Researcher: The target is a DUF2693 domain-containing protein from Larkinella knui.

Target sequence: MISTMKSQVMKLAALLRKAGSSLSDAVRRAWETIKLRAKLAKTDEKGMWIKFKKADGTIREALATRNIAVIPTEHRPKSGDVAGSIGITITYFDILCDGWRSFRADRLIFS

Starting nanobody, numbered sequentially along its chain: DVQLQASGGGSVQAGGSLRLSCVASQNLSKTRWTGWYRQVPGSQRERVALIIRLDPYYAGSVEGRFTISRDNAKNSIYLQMNNLKPEDSAVYYCRANLSSGYWGQGTQVTVSS

Here is the predicted structure of the unmutated complex.
């Protein structure tokens, strides 16, 4: 378990290094991304707030979930899994926008 | 099969008030998210106000001017719109989200300067 997670963290950190992050920032962001995905998968219908920088540099706060059980059936992925396991892209259901959105892990804002 | 019927739209001058109503064919007490969206031609629908459990969430442009409420005994959702501005002109849609999402027919709000 722990060694498998370290391997996944290092894979994501390598992608973040290619995107321009320092090694320490890449490793930190990789861990935070894996933790965030797990939290998003377990929210109730109130979701959780997330914060990230958009490509134009502005800050976005979103009320988010990846819990399929609370997402309306017309928005659920066909496979039953939430997209966003594909590296540095973090995908979430934006509750207030009633739709799926995404941002890059190198733009995640921690608090 | 939940049917939603929106009403209460109309034409008003800037600074005026309108109250939108949305009546559901079924009980709304178990909805996850209920509220109002609006749309102008050529744009995507945008959230105006949403109730999640008991908590309202407003678009920044309407906060302080609009109040959303729900009356479960009447299977109804309301939007009180005060101090209306021309920028509020749109078709307003109610939405109820149980396991599936449902949309009402739109009601036109037109605010003239």
């Amino acid at each position: 378990m722990i060694s498998t997670m370290k391997s996944q963290v290092m894979k994501l950190a390598a992608l973040l290094r290619k995107a321009g992050s320092s090694l320490s920032d890449a490793v930190r962001r990789a861990w935070e991304t894996i933790k965030l995905r797990a939290k998003l998968a377990k929210t109730d219908e109130k979701g959780m707030w997330i914060k990230f920088k958009k490509a134009d540099g502005t800050i976005r706060e979103a009320l988010a979930t990846r819990n399929i059980a609370v997402i309306p059936t017309e928005h659920r992925p066909k496979s039953g899994d939430v997209a966003g396991s594909i590296g540095i892209t973090i995908t979430y259901f934006d509750i207030l926008c009633d739709g799926w959105r995404s941002f890059r892990a190198d733009r995640l804002i921690f608090s | 099969d939940v049917q939603l019927q929106a009403s209460g739209g109309g034409s008003v001058q800037a600074g005026g008030s309108l109250r939108l109503s949305c009546v559901a064919s079924q009980n709304l007490s178990k909805t996850r998210w209920t509220g109002w969206y609006r749309q102008v031609p050529g744009s995507q629908r945008e959230r105006v106000a949403l109730i999640i459990r008991l908590d309202p969430y407003y678009a920044g442009s309407v906060e302080g001017r609009f109040t959303i409420s729900r009356d479960n005994a009447k299977n109804s959702i309301y939007l009180q719109m005060n101090n209306l501005k021309p920028e509020d002109s749109a078709v307003y849609y109610c939405r109820a989200n149980l396991s599936s999402g449902y949309w009402g027919q739109g009601t036109q709000v037109t605010v003239s300067s």

Modeller: All structures and outcomes here are computer predictions, not measurements.

Researcher: What happens if we change the binder's tryptophan 33 to asparagine and arginine 95 to tyrosine?

Modeller: A large predicted loss, with no reliable placement on the target. In the starting design, our baseline, Trp33 in CDR1 rests against the target's Pro72, Phe93 and Ile95, while Arg95 in CDR3 forms salt bridges with its Glu74 and Asp98. The variant gives up both a broad ring and a positive charge.

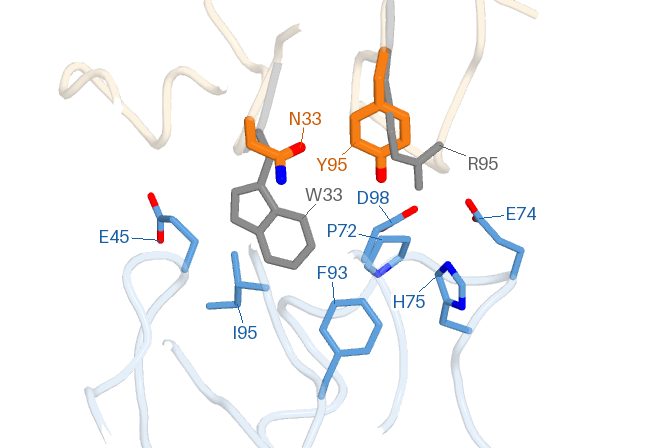
Tryptophan 33 to asparagine and arginine 95 to tyrosine, overlaid on the baseline pose near target Phe93 and Asp98, with old side chains gray, new ones orange and target residues blue. Throughout, dashed lines are the polar contacts of just the one model drawn; the text follows the consensus of the predictions, so the two can differ.

Researcher: How about tryptophan 33 to tyrosine, arginine 53 to lysine and asparagine 97 to serine?

Modeller: That is expected to reduce affinity, and its binding geometry is uncertain. In the baseline, Arg53 in CDR2 pairs with the target's Asp44 and Glu45, and Asn97 in CDR3 touches its Pro72. Each substitution is conservative, but all three shrink a contacting side chain, which may loosen the fit.

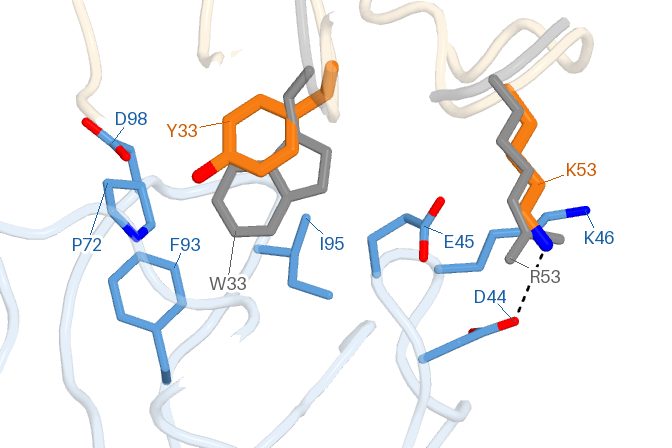
Tryptophan 33 to tyrosine and arginine 53 to lysine, with target Asp44, Glu45 and Phe93.

Researcher: And leucine 50 to asparagine with arginine 95 to leucine?

Modeller: A much poorer predicted binder, with no dependable pose. Leu50 in CDR2 only grazes the target's Ile95 and Leu96, but asparagine puts a polar group beside them. Leucine at 95 cannot form salt bridges, so either change could hurt.

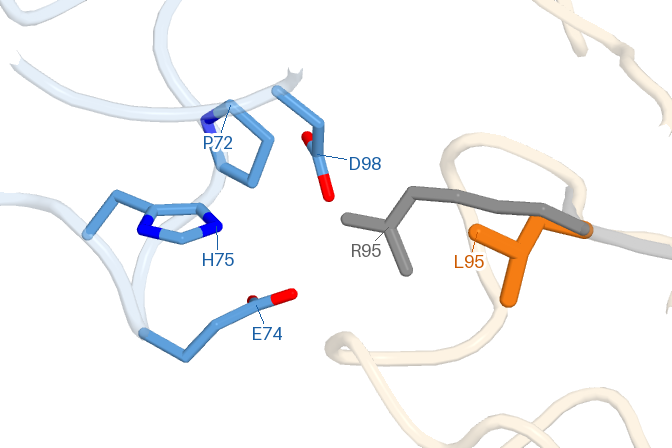
Arginine 95 to leucine, overlaid on the baseline pose near target Glu74 and Asp98.

Researcher: What about arginine 53 to aspartate and tyrosine 57 to isoleucine?

Modeller: The predicted loss is large, and the docking is unresolved. Aspartate would bring a negative charge to the target's acidic Asp44 and Glu45. Isoleucine removes the CDR2 ring that lies against its Trp49, Leu63 and Leu96.

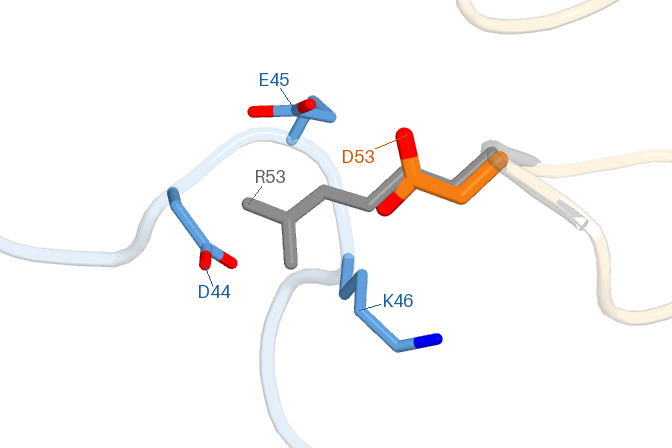
Arginine 53 to aspartate, overlaid on the baseline pose near target Asp44, Glu45 and Lys46.

Researcher: Suppose we change arginine 95 to lysine and asparagine 97 to tryptophan.

Modeller: Predicted affinity is about unchanged, so the baseline stays. Lys95 keeps the salt bridge to the target's Asp98 but loses the one to Glu74. Trp97 retains the target's Pro72 and also reaches Asp98, perhaps compensating.

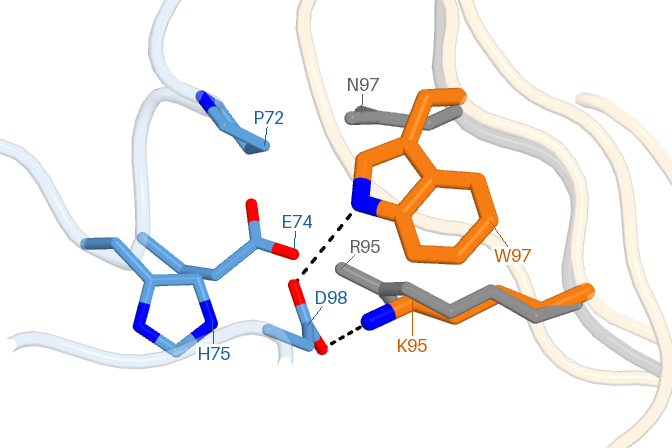
Arginine 95 to lysine and asparagine 97 to tryptophan, with target Pro72, Glu74 and Asp98.

Researcher: What do arginine 32 to tyrosine and arginine 53 to glycine do?

Modeller: They are expected to reduce affinity sharply, and no clear pose emerges. Arg32 in CDR1 touches the target's Val70 and hydrogen-bonds to its Ala69 backbone, though it sits near the like-charged Arg76. Glycine strips away the side chain lying along the target's Glu45 and Lys46. This variant cannot separate the two effects.

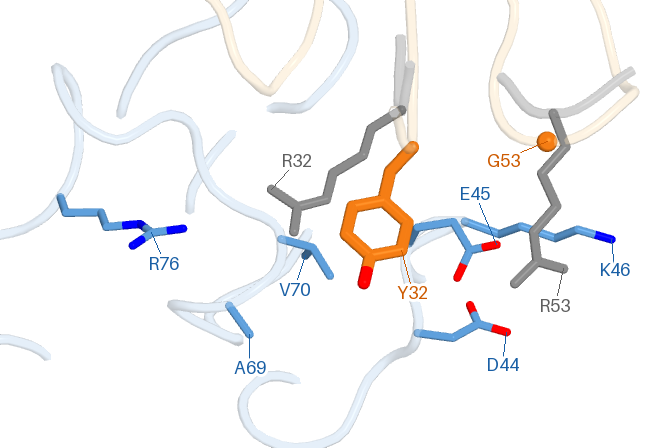
Arginine 32 to tyrosine and arginine 53 to glycine, with target Glu45, Lys46 and Val70.

Researcher: And arginine 32 to isoleucine with tryptophan 33 to phenylalanine?

Modeller: A large predicted loss, without a trustworthy complex. Isoleucine offers no side-chain hydrogen bond. Phenylalanine is smaller than tryptophan and lacks its ring NH, a possible donor for Trp33's hydrogen bond to the target's Glu45 backbone.

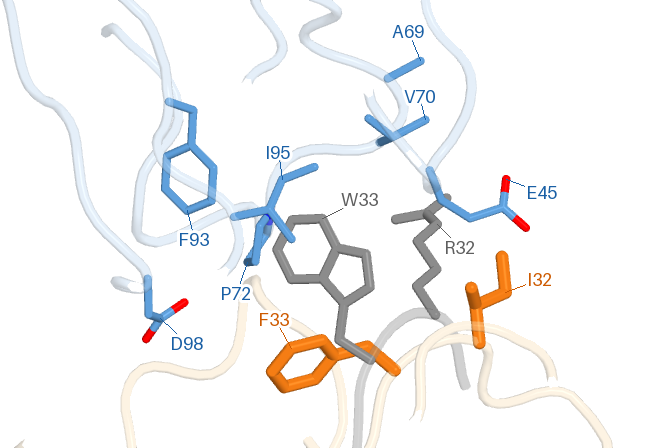
Arginine 32 to isoleucine and tryptophan 33 to phenylalanine, overlaid on the baseline pose near target Glu45, Val70 and Phe93.

Researcher: What of tryptophan 33 to tyrosine, arginine 53 to histidine and serine 100 to histidine?

Modeller: This is a far poorer predicted binder, with no settled placement. The ring at 33 shrinks, and histidine at 53 is shorter and mostly uncharged. Ser100 in CDR3, which hydrogen-bonds to the target's Thr73, becomes bulkier. Any of these might contribute.

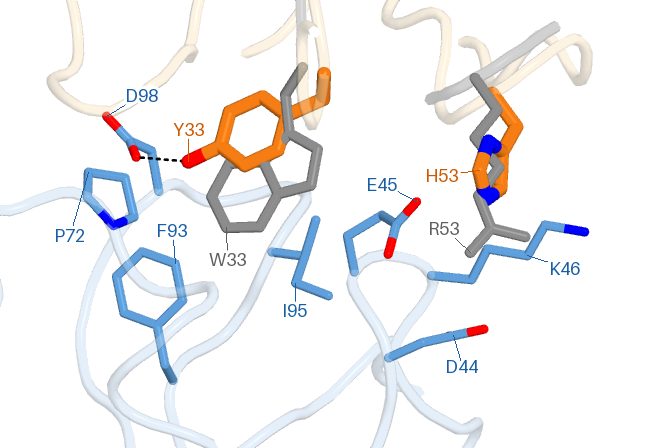
Tryptophan 33 to tyrosine and arginine 53 to histidine, with target Asp44, Glu45 and Phe93.

Researcher: How do arginine 32 to asparagine, aspartate 55 to glutamine and serine 100 to lysine fare?

Modeller: Predicted affinity falls steeply, and the pose is unreliable. Asp55 in CDR2 forms a salt bridge with the target's Lys46, which neutral glutamine cannot. Asn32 may be too short to reach the target's Ala69, and Lys100 could crowd its Thr73.

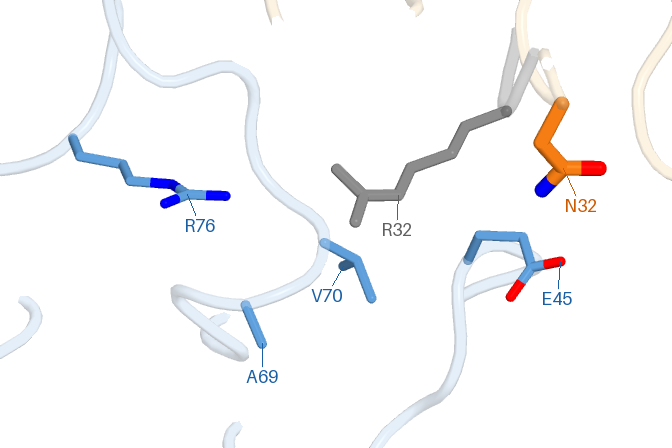
Arginine 32 to asparagine, overlaid on the baseline pose near target Ala69, Val70 and Arg76.

Researcher: What about asparagine 97 to tyrosine and serine 100 to alanine?

Modeller: A predicted gain, and this becomes the baseline. Tyr97 keeps contact with the target's Pro72 and adds a hydrogen bond to Asp98. Ala100 gives up the bond to the target's Thr73, which therefore looks dispensable. Elsewhere, binder Trp33 gains contact with Val70, while framework Tyr37 loses contact with Asp98.

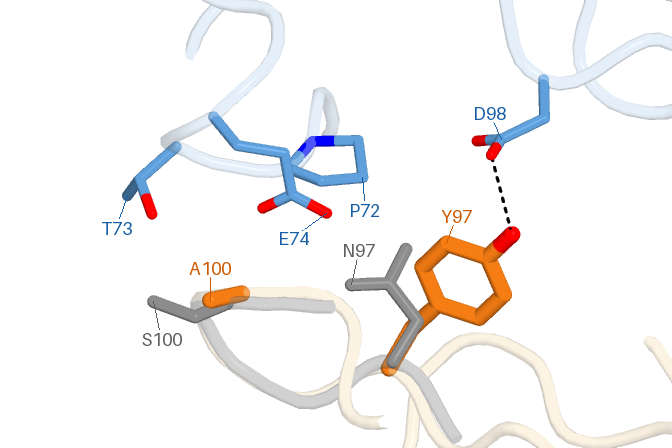
Asparagine 97 to tyrosine and serine 100 to alanine, with target Pro72, Thr73 and Asp98.

Researcher: From there, arginine 32 to tryptophan and tyrosine 97 to glutamine?

Modeller: That is expected to reduce affinity greatly, leaving the docking in doubt. Glutamine removes the ring and hydroxyl facing the target's Pro72 and Asp98. Tryptophan may fit poorly where flexible Arg32 lies against its Glu45 and Val70.

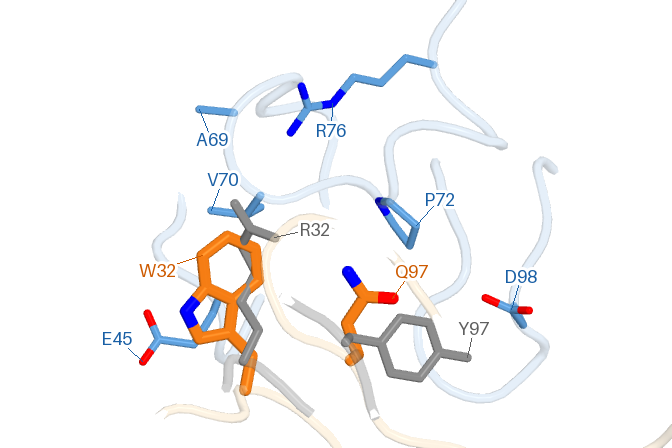
Arginine 32 to tryptophan and tyrosine 97 to glutamine, with target Val70, Pro72 and Asp98.

Researcher: And arginine 32 to tyrosine, isoleucine 52 to valine and tyrosine 97 to threonine?

Modeller: A better predicted binder, and all three carry forward. Tyr32 still lies against the target's Glu45 and Val70, hydrogen-bonds to the backbone of Val70 instead of Ala69, and removes the like charge near Arg76. Val52 in CDR2 keeps the target's Lys46 and adds Leu63. Thr97 holds its Pro72 but drops the bond to Asp98.

Elsewhere, binder Tyr37 regains Asp98 and replaces framework Arg47 in bonding to the target's Leu96 backbone. Binder Leu50 settles against Ile95, and Arg53 loses both salt bridges. No single substitution can claim the gain, but the earlier loss with Tyr32 now seems more likely due to Gly53.

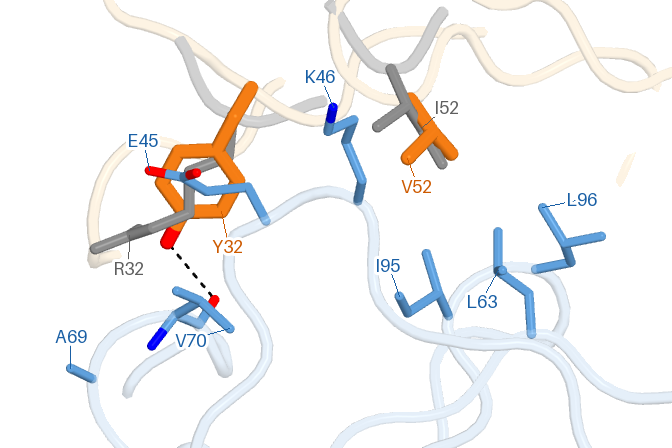
Arginine 32 to tyrosine and isoleucine 52 to valine, with target Glu45, Lys46, Leu63 and Val70.

Researcher: What about tyrosine 32 to valine and tyrosine 57 to glutamate?

Modeller: A large predicted loss, with no convincing pose. Valine's side chain cannot hydrogen-bond to the target's Val70 backbone. Glutamate puts a charge against its hydrophobic Trp49, Leu63 and Leu96, which is probably costly.

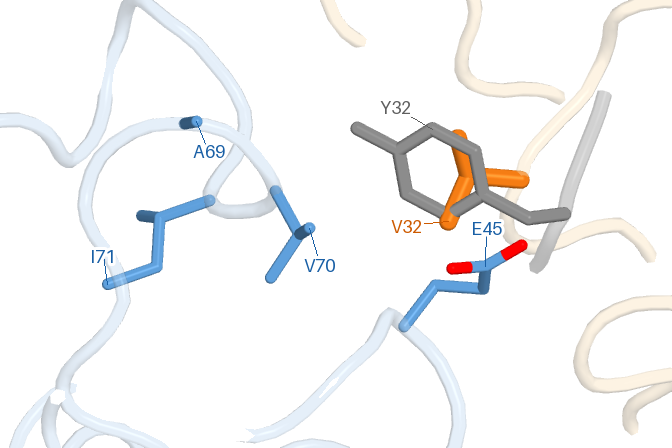
Tyrosine 32 to valine, with target Glu45, Ala69 and Val70.

Researcher: And leucine 50 to asparagine with glycine 101 to phenylalanine?

Modeller: Together they are expected to reduce affinity substantially. Asn50 keeps the target's Leu96 but loses Ile95. Phe101 in CDR3 touches its Pro72, Glu74, His75 and Asp98, but glycine's backbone hydrogen bond to Glu74 disappears. Binder Tyr32 and Tyr37 also lose their hydrogen bonds, although Arg53 regains its salt bridge to Glu45. The added bulk may disturb the neighbouring fit.

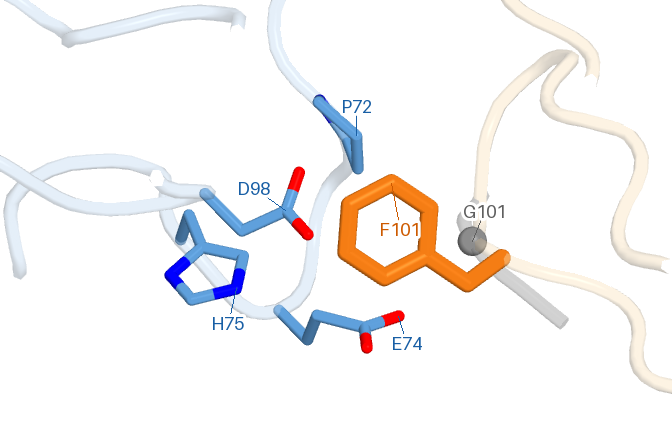
Glycine 101 to phenylalanine, with target Pro72, Glu74, His75 and Asp98.

Researcher: How about threonine 97 to glutamine and serine 99 to glycine?

Modeller: The variant is a poorer predicted binder. Gln97 keeps the target's Pro72 and bonds to its Val70 backbone, while binder Tyr32 loses that bond. Gly99 in CDR3 preserves the backbone pairing with the target's Thr73, and binder Arg53 regains its bridge to Glu45. These contacts don't clearly explain the loss, though glycine may loosen the loop.

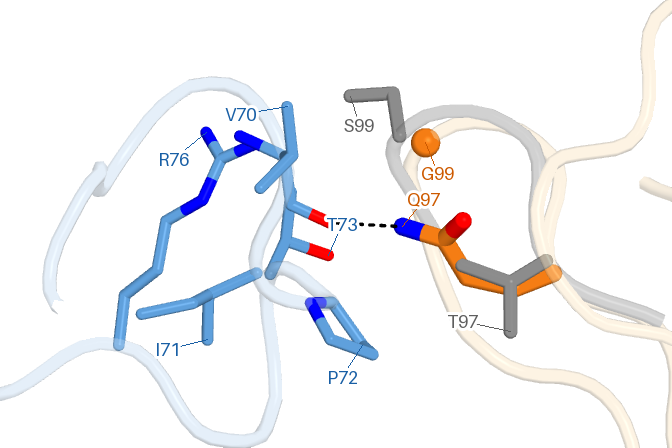
Threonine 97 to glutamine and serine 99 to glycine, with target Val70, Pro72 and Thr73.

Researcher: What do threonine 31 to alanine and arginine 53 to methionine do?

Modeller: They are expected to enhance affinity, and both are kept. Position 31 in CDR1 makes no consistent target contact either way. Met53 lies along the target's Glu45 and Lys46 just as Arg53 does, so the contacts don't explain the gain. With the salt bridges already gone, a neutral chain may sit more comfortably beside Lys46.

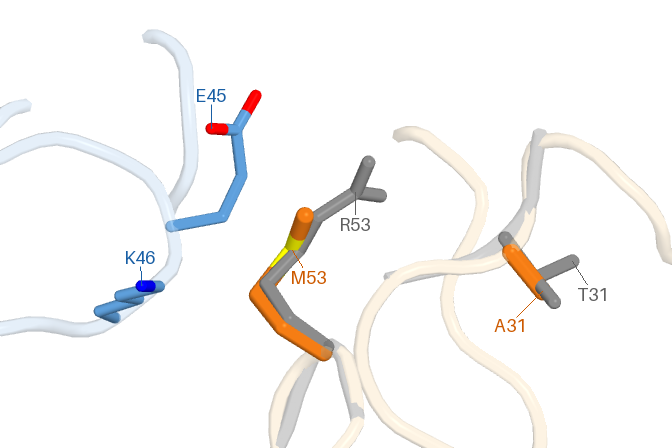
Threonine 31 to alanine and arginine 53 to methionine, with target Glu45 and Lys46.

Researcher: Which design is best overall?

Modeller: That one, a far better predicted binder than the start, with a confidently modelled interface. It carries Ala31, Tyr32, Val52, Met53, Thr97 and Ala100.

Final sequence: DVQLQASGGGSVQAGGSLRLSCVASQNLSKAYWTGWYRQVPGSQRERVALIVMLDPYYAGSVEGRFTISRDNAKNSIYLQMNNLKPEDSAVYYCRATLSAGYWGQGTQVTVSS

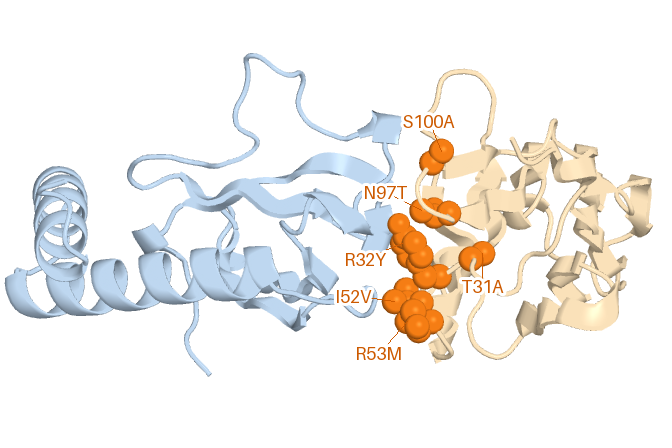
The final complex, with the target pale blue, the binder pale orange and side chains that differ from the start as orange spheres.

Researcher: What does this target want from a binder?

Modeller: Every variant combines substitutions, so individual preferences are inferences. The predictions favor aromatic side chains at three binder positions: Trp33 against the target's Pro72, Phe93 and Ile95, Tyr57 against its Trp49, Leu63 and Leu96, and Tyr32 at its Val70. Binder Tyr37 and Leu50 support these around the target's Leu96. Position 95 appears to need a positive charge facing the target's Glu74 and Asp98, and arginine reaches both.

Beside the target's Lys46, the predictions favor hydrophobic Val52 and a long chain at 53, with neutral methionine in the best design. In CDR3 they favor keeping Ser99 and Gly101, whose backbones bond to the target's Thr73 and Glu74. Position 97 accepts several sizes against its Pro72, though both glutamine variants are predicted losses. They argue against shrinking Trp33, neutralizing 95, putting a short or acidic residue at 53, making 50 polar, removing the ring at 57, or adding bulk at 100 or 101.